Mutating a minibinder against an Actinomadura subtilisin inhibitor domain

The surface covered by the binder consisted mostly of loops, with a short stretch of strand alongside. It offered aromatic rings, prolines and a leucine, together with arginines and other polar side chains. The target was a subtilisin inhibitor domain-containing protein from Actinomadura, and the binder was a helical minibinder of 68 residues. All structures and outcomes described here were computed, and none was measured.

Target sequence: MRKSPFGVAFLVALAAASPAHAVTPAGKLGITLYNLREGSTLRWSLTCSPDGGTHPAAGDACTRLRKIKGDLDELRYKNPDCPQDFDPREVDIRGTWNGRSVQLKERYPNEPCLRAATAPIVPTG

Starting binder: MLSDEEFKKLADEKADYFKKKYGLSGSANDFFNAFKKVKKESGIPIKDEYQFQALAFRLYTRYLDKLQ

A model of the two together, with the target as the first chain:
């Protein structure tokens, strides 16, 4: 008398859910930071609502972008109260916000001035 | 403090000089060092290092615009 408890035919349904369709983020931006002193370049992608991309702090960045309604002119250098050391940075932001094209190309005297104008949208550190 | 006209003239002169000397390859460091050398000779009325560096930024930005 023999019992074989292991004759189970294995059928695993591959529950490969299709990715969600048609979720258009409110924002989709490419962010480029040039260190003009060192000649180096850093780049990030950012999506908002849903928040994501390669940006290290997408949630915080998108929170500010929602507050300014994607108006990137709010990030321009406007003689803020920051140090004036000559260590120039250049930022290029391009993409879409709620279906409209947005773009910024702006220069900042140094990283403190860049941070004061743009944080946390442009990563610094 | 320079008037708007004085700034524009100075910015154009220094940007043209820097473009002639360095062409497309001028760095921020090269610009700042060149600007320091001509500080006293140019008659720039900047006695404060803070104001000098702020002016250097404005002039370097103008130079970069002229590379376009």
């Amino acid at each position: 008398m023999r019992k074989s408890p292991f004759g189970v035919a294995f059928l695993v349904a591959l529950a490969a859910a299709s990715p969600a369709h048609a979720v258009t983020p409110a924002g989709k931006l490419g962010i480029t930071l040039y260190n003009l002193r060192e000649g180096s370049t850093l780049r990030w992608s950012l999506t908002c609502s849903p928040d994501g991309g390669t940006h290290p702090a997408a949630g915080d960045a998108c929170t500010r972008l929602r507050k300014i309604k994607g108006d990137l002119d709010e990030l321009r250098y406007k003689n803020p109260d920051c140090p004036q050391d000559f260590d120039p940075r250049e930022v290029d932001i391009r993409g879409t916000w709620n279906g409209r094209s947005v773009q910024l190309k702006e220069r900042y005297p140094n990283e403190p001035c860049l941070r004061a104008a743009t944080a946390p949208i442009v990563p610094t550190g | 403090m320079l008037s708007d006209e004085e700034f524009k003239k100075l910015a154009d002169e220094k940007a043209d000089y820097f473009k002639k000397k360095y062409g497309l390859s001028g760095s921020a460091n090269d610009f700042f060092n060149a600007f320091k050398k001509v500080k006293k000779e140019s008659g720039i009325p900047i006695k404060d290092e803070y104001q000098f560096q702020a002016l250097a930024f404005r002039l370097y930005t103008r130079y970069l615009d002229k590379l376009q």

In the starting model, binder helices 2 and 3 surrounded target F86 with A28, F32, A56, F57 and Y60. Binder N29 hydrogen-bonded to target R37, and binder D65 formed a salt bridge with target R107. Each candidate carried binder mutations made on the template, meaning the best design so far, and was compared with it.

The first candidate was F32Y/D65S. In the template, F32 on helix 2 lay against target F86, and D65 on helix 3 paired with target R107. The combination was predicted to be harmful, and no reliable binding pose emerged. Losing the salt bridge or placing a hydroxyl in a nonpolar contact could each have contributed.

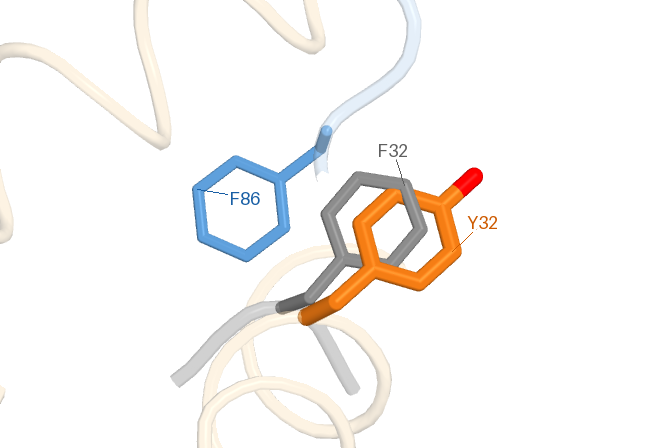
F32Y overlaid on the template's pose near target F86, with the old side chain gray, the new one orange and the target blue. Dashes in these pictures mark polar contacts in a single prediction; only those that persist from model to model count as bonds in the text.

Q53R replaced a helix 3 glutamine that touched target D85 and hydrogen-bonded to the backbone of target F86. The modelled interface deteriorated, and the binder could not be placed with confidence. Although the nearby aspartate might seem to invite a positive charge, glutamine probably suited the backbone bond better than the longer arginine did.

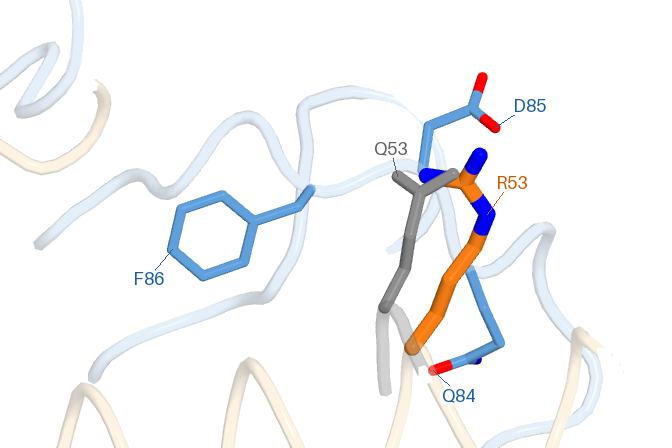
Q53R beside target Q84, D85 and F86.

Y50R/Q51D changed neighbors on helix 3: Y50 rested on target Q84, while Q51 had no lasting target contact. The pair was predicted to be advantageous and became the template. R50 kept the Q84 contact and added hydrogen bonds to the backbone of target P80 and C82. These were a plausible source of the gain, though D51 may also have contributed.

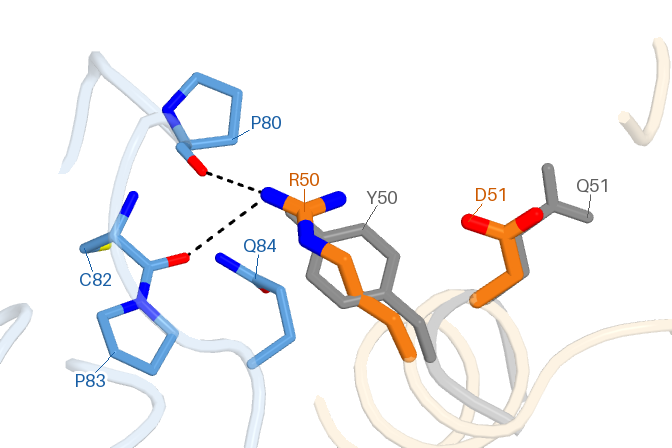
Y50R/Q51D with target P80, C82, P83 and Q84.

In N29D/R50Y, the helix 2 asparagine bonded to target R37 became an acid, and the arginine reaching target P80 and C82 reverted to tyrosine. This was predicted to destabilize the complex. D29 formed a salt bridge with R37, and Y50 touched only target Q84. The new charge pair apparently did not make up for the lost hydrogen bonds.

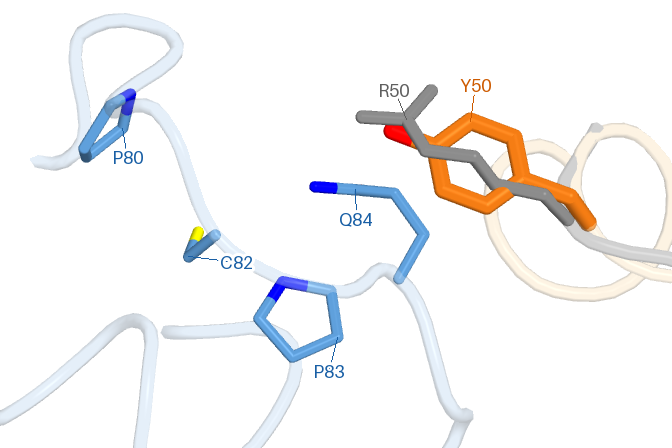
R50Y with target P80, C82, P83 and Q84.

F31I/A54S altered a helix 2 phenylalanine that grazed target F86 and a helix 3 alanine that sat against target Q84. The mutations were predicted to be damaging. I31 had no consistent target contact, while S54 still met Q84. Such small contact changes did little to explain the result.

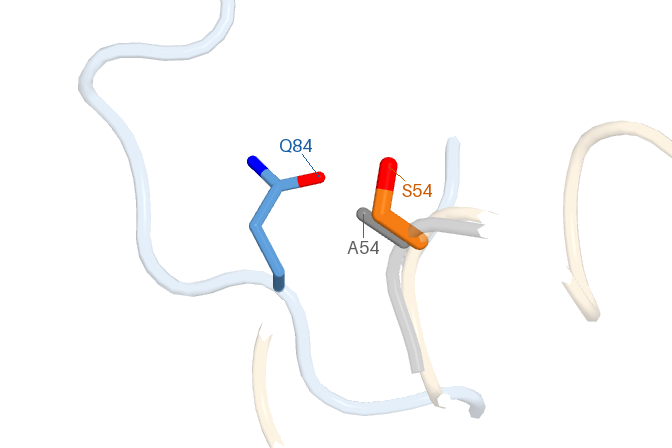
A54S next to target Q84.

N29L/R50E replaced the hydrogen-bonding partners of target R37 and of the target backbone at P80 and C82. The modelled interface deteriorated sharply, leaving no dependable pose. Neither leucine nor charged glutamate can donate a side-chain hydrogen bond, so two polar attachments may have been lost together.

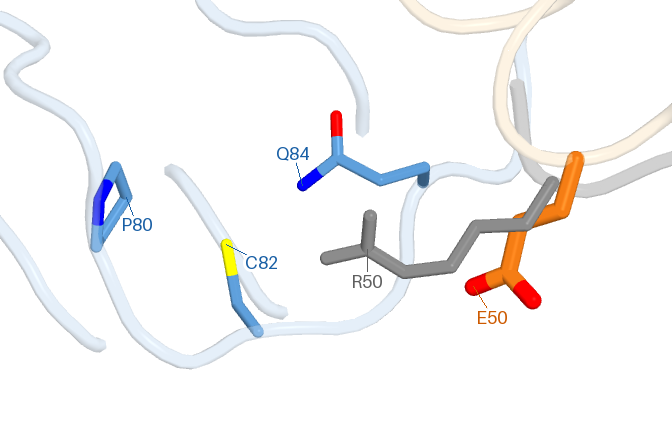
R50E near target P80, C82 and Q84.

R50H/T61N changed the same arginine along with T61, which only brushed target R107 from helix 3. The prediction was that this pair would be harmful. N61 lay against R107, and H50 retained target Q84 without the backbone bonds. Histidine may have been too short to make them, but its effect could not be separated from that of N61.

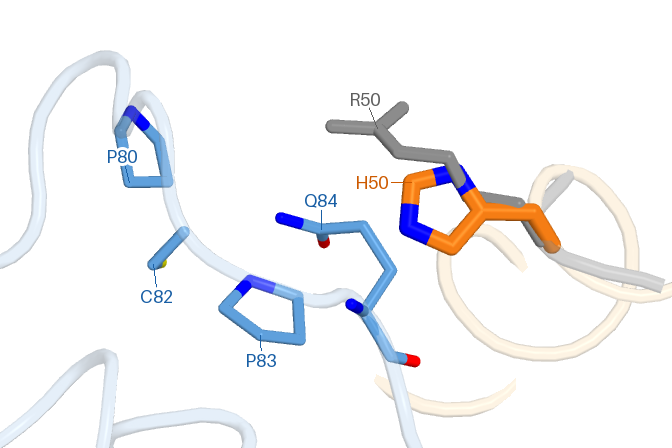
R50H with target P80, C82, P83 and Q84.

F32V/R50K shrank a side chain touching target F86 and put lysine in place of the arginine bonded to target P80 and C82. Together they were predicted to destabilize the complex. V32 still reached F86, while K50 touched only target Q84. Elsewhere, binder A28 and Q53 gained contacts with target R37 and Q84, respectively, and binder A54 and F57 lost theirs with target Q84 and P88. The binder seemed to have shifted, and keeping the positive charge had not preserved the backbone bonds.

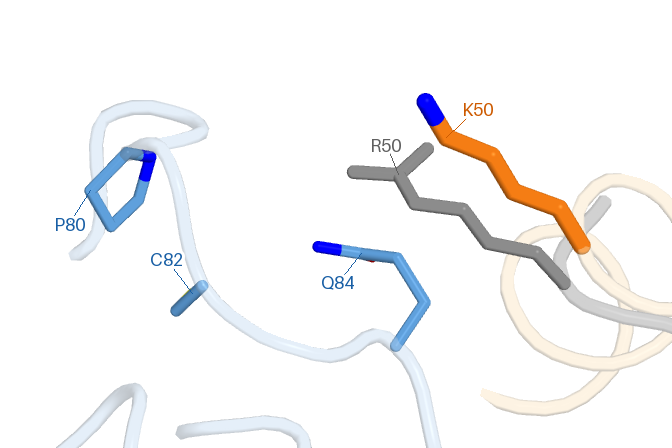
R50K beside target P80, C82 and Q84.

A28Y/F32W enlarged two helix 2 residues: A28, which touched target L36, F86 and P88, and F32, which touched F86. The pair was predicted to be tolerated, with no clear gain, and the template was kept. Y28 contacted target R37, F86 and P88 and hydrogen-bonded to the F86 backbone, while W32 stayed on F86. Binder F31 also settled against F86 and binder T61 bonded to target R107, but binder N29 lost its hold on R37. Gains and losses may have cancelled.

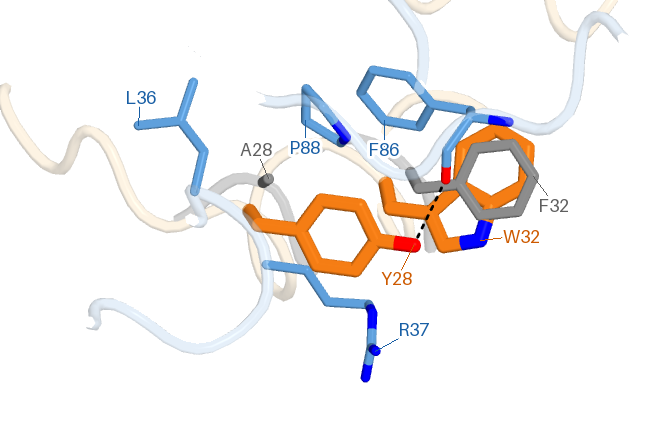
A28Y/F32W among target L36, R37, F86 and P88.

K14M/R50S combined a change on helix 1, where K14 had no lasting target contact, with removal of the arginine that reached target P80, C82 and Q84. The modelled interface improved, and this candidate became the template. M14 made no steady contact either, and S50 merely grazed Q84, so the contacts did not explain the gain. The arginine's backbone bonds were evidently dispensable in this combination.

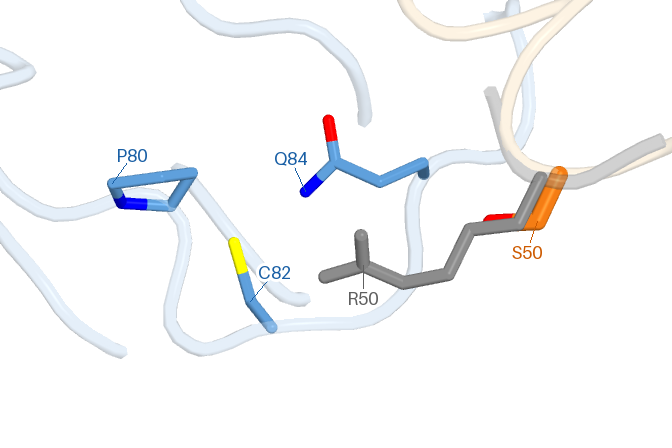
R50S near target P80, C82 and Q84.

A28L/S50K lengthened the alanine now lying against target L36 and F86 and the serine at the fringe of target Q84. It was predicted to be severely damaging. L28 touched target L36, R37, F86 and P88, and K50 rested on Q84. More contact did not mean a better fit, perhaps because leucine's branched shape sat awkwardly there, although lysine could have shared the blame.

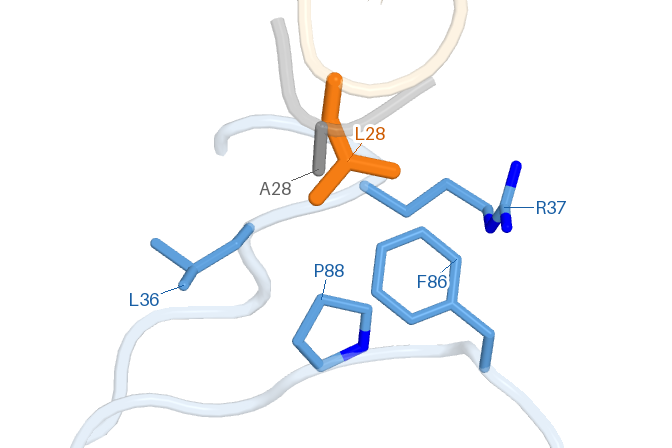
A28L among target L36, R37, F86 and P88.

A28I changed only that alanine beside target L36 and F86. It was predicted to destabilize the complex greatly, and no trustworthy pose was found. Isoleucine branches close to the backbone and probably could not direct its bulk away from the target loops.

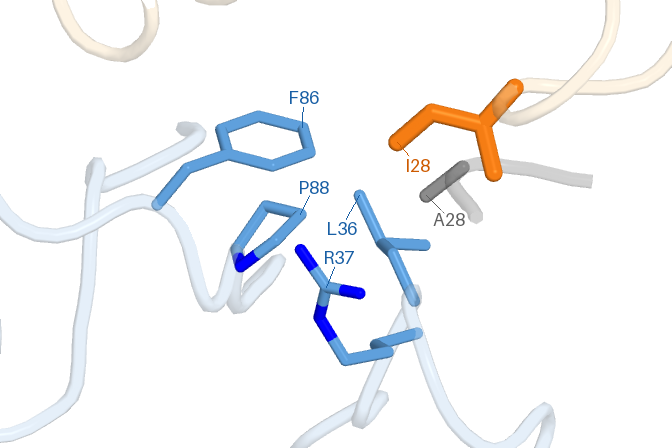
A28I with target L36, R37, F86 and P88.

A54S, this time alone, added a hydroxyl to the alanine facing target Q84. It was predicted to be harmless but brought no clear benefit, so it was not carried forward. S54 kept the contact and hydrogen-bonded to Q84, possibly just replacing a bond to water. This pointed to F31I as the likelier problem in F31I/A54S, though the template had since changed.

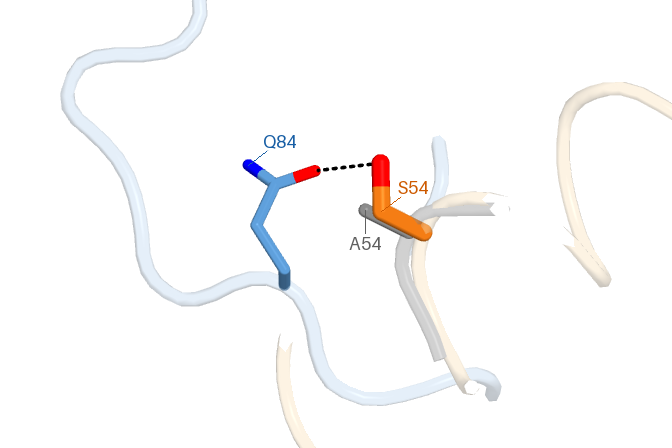
A54S facing target Q84.

A28W put the largest side chain where alanine met target L36 and F86. The modelled interface deteriorated badly, and the binder had no well-defined placement. Crowding was a likely cause. Size alone was not a full explanation, since tyrosine had been tolerated alongside F32W, perhaps helped by its bond to the target backbone.

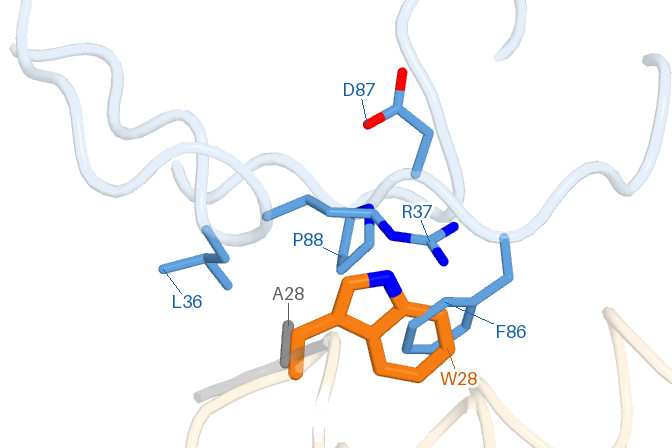
A28W overlaid on the template's pose, with target L36, R37, F86, D87 and P88.

F57I removed a helix 3 ring that contacted target Y77, F86, P88, R107, Y108 and P109. This mutation was predicted to be very harmful, and it yielded no reliable pose. Isoleucine is also hydrophobic, but it probably could not span the loop and strand residues as the flat ring had.

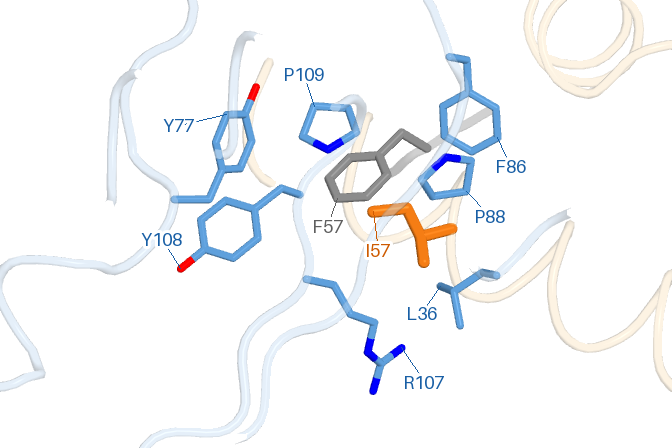
F57I amid target L36, Y77, F86, P88, R107, Y108 and P109.

F32G/Y60F deleted a side chain lying on target F86 and took the hydroxyl from Y60, which touched target F86 and P88 from helix 3. The modelled interface deteriorated. F60 retained both contacts, whereas G32 scarcely reached F86. Glycine was the more likely cause, as it removes packing and tends to weaken helices, but neither mutation was tested alone.

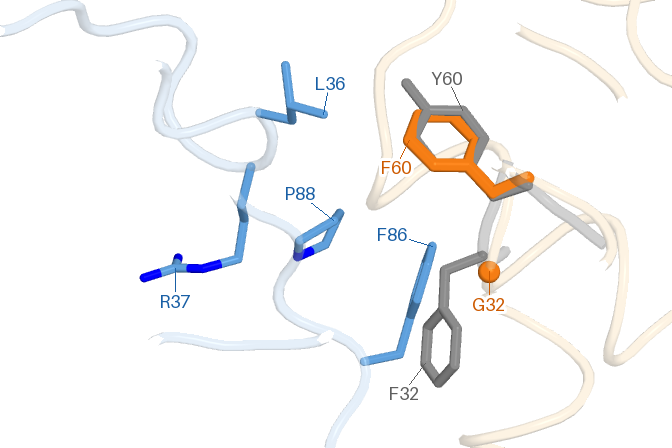
F32G/Y60F with target L36, R37, F86 and P88.

Q53N/F57V shortened both the glutamine bonded to the target F86 backbone and the phenylalanine bridging the target's loops and strand. A large destabilization of the complex was predicted, with no convincing pose. Loss of the ring may have been enough, given F57I, and asparagine may also have fallen short of the backbone.

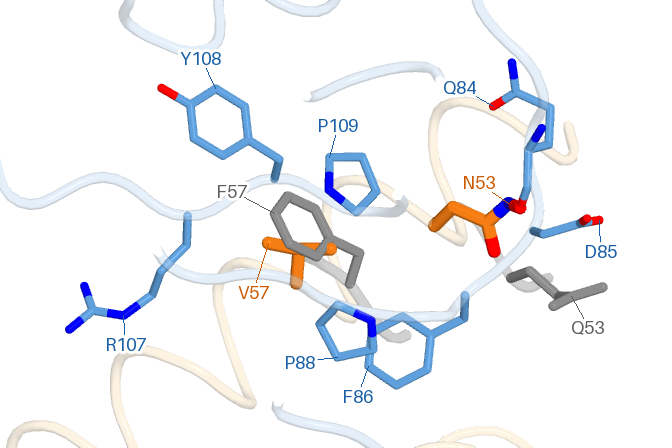
Q53N/F57V with target Q84, D85, F86, P88, R107, Y108 and P109.

T61S removed a methyl group from the threonine that lightly touched target R107. It was predicted to be helpful and was taken into the template. S61 hydrogen-bonded to R107 through both its backbone and its side chain. The smaller, unbranched residue probably let the arginine approach in a better geometry.

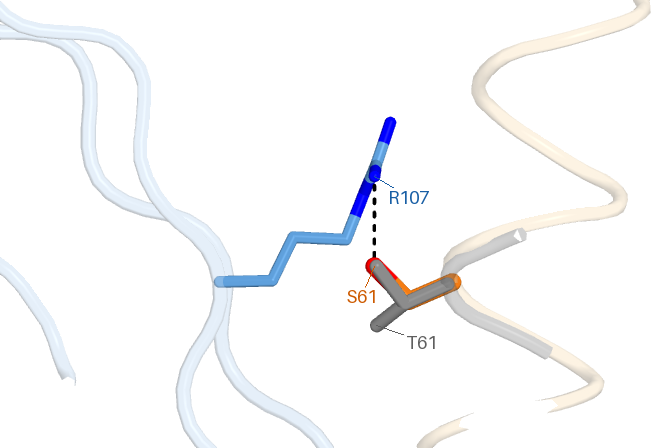
T61S beside target R107.

A56I/Y60D changed two helix 3 residues: A56, which touched target F86, and Y60, which covered target L36, F86 and P88. The pair was predicted to be highly damaging, and the binder's position became uncertain. Isoleucine may have crowded F86, while aspartate would have put a charge against a nonpolar patch.

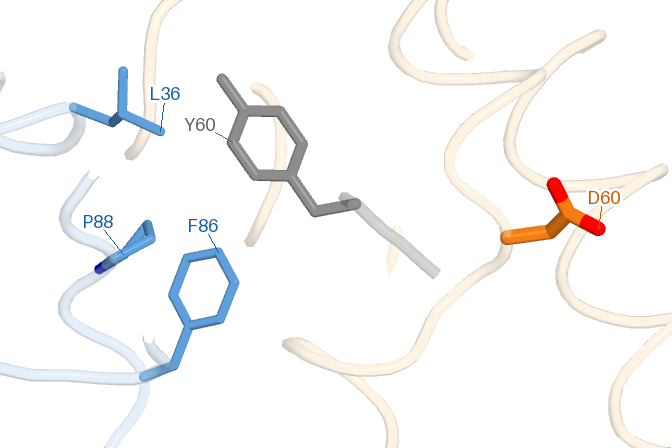
Y60D overlaid on the template's pose, near target L36, F86 and P88.

The best design overall was the T61S candidate, which differed from the start by K14M/Y50S/Q51D/T61S. Its modelled interface was greatly improved over the starting one and was predicted with confidence.

Final binder: MLSDEEFKKLADEMADYFKKKYGLSGSANDFFNAFKKVKKESGIPIKDESDFQALAFRLYSRYLDKLQ

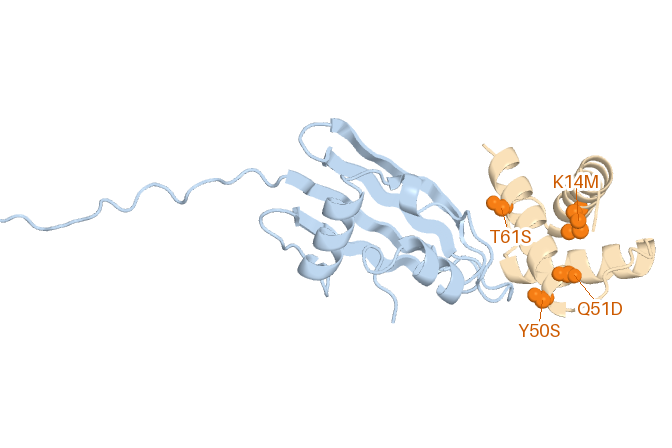
The final complex, with the target pale blue, the binder pale orange and the side chains that differ from the start as orange spheres.

The predictions favored a binder that enclosed target F86 and P88 in closely fitted nonpolar side chains. The clearest requirement was the ring of binder F57, which also reached target Y77 and R107 through P109. Aromatic residues at binder positions 32 and 60 and alanine at 56 were favored too, though that evidence came from paired mutations. Alanine suited binder position 28, where tyrosine with F32W was the only tolerated alternative tried.

Around this core, the favored polar contacts were binder Q53 to the target F86 backbone, binder N29 to target R37, and binder S61 and D65 to target R107. Binder position 54 accepted alanine or serine. Position 50 did not need a long side chain, but it was never mutated alone, so its preference remained uncertain. The predictions argued against branched residues or tryptophan at 28, smaller aliphatic residues at 57 and arginine at 53, and less directly against trimming the ring at 32 or placing a charge at 60.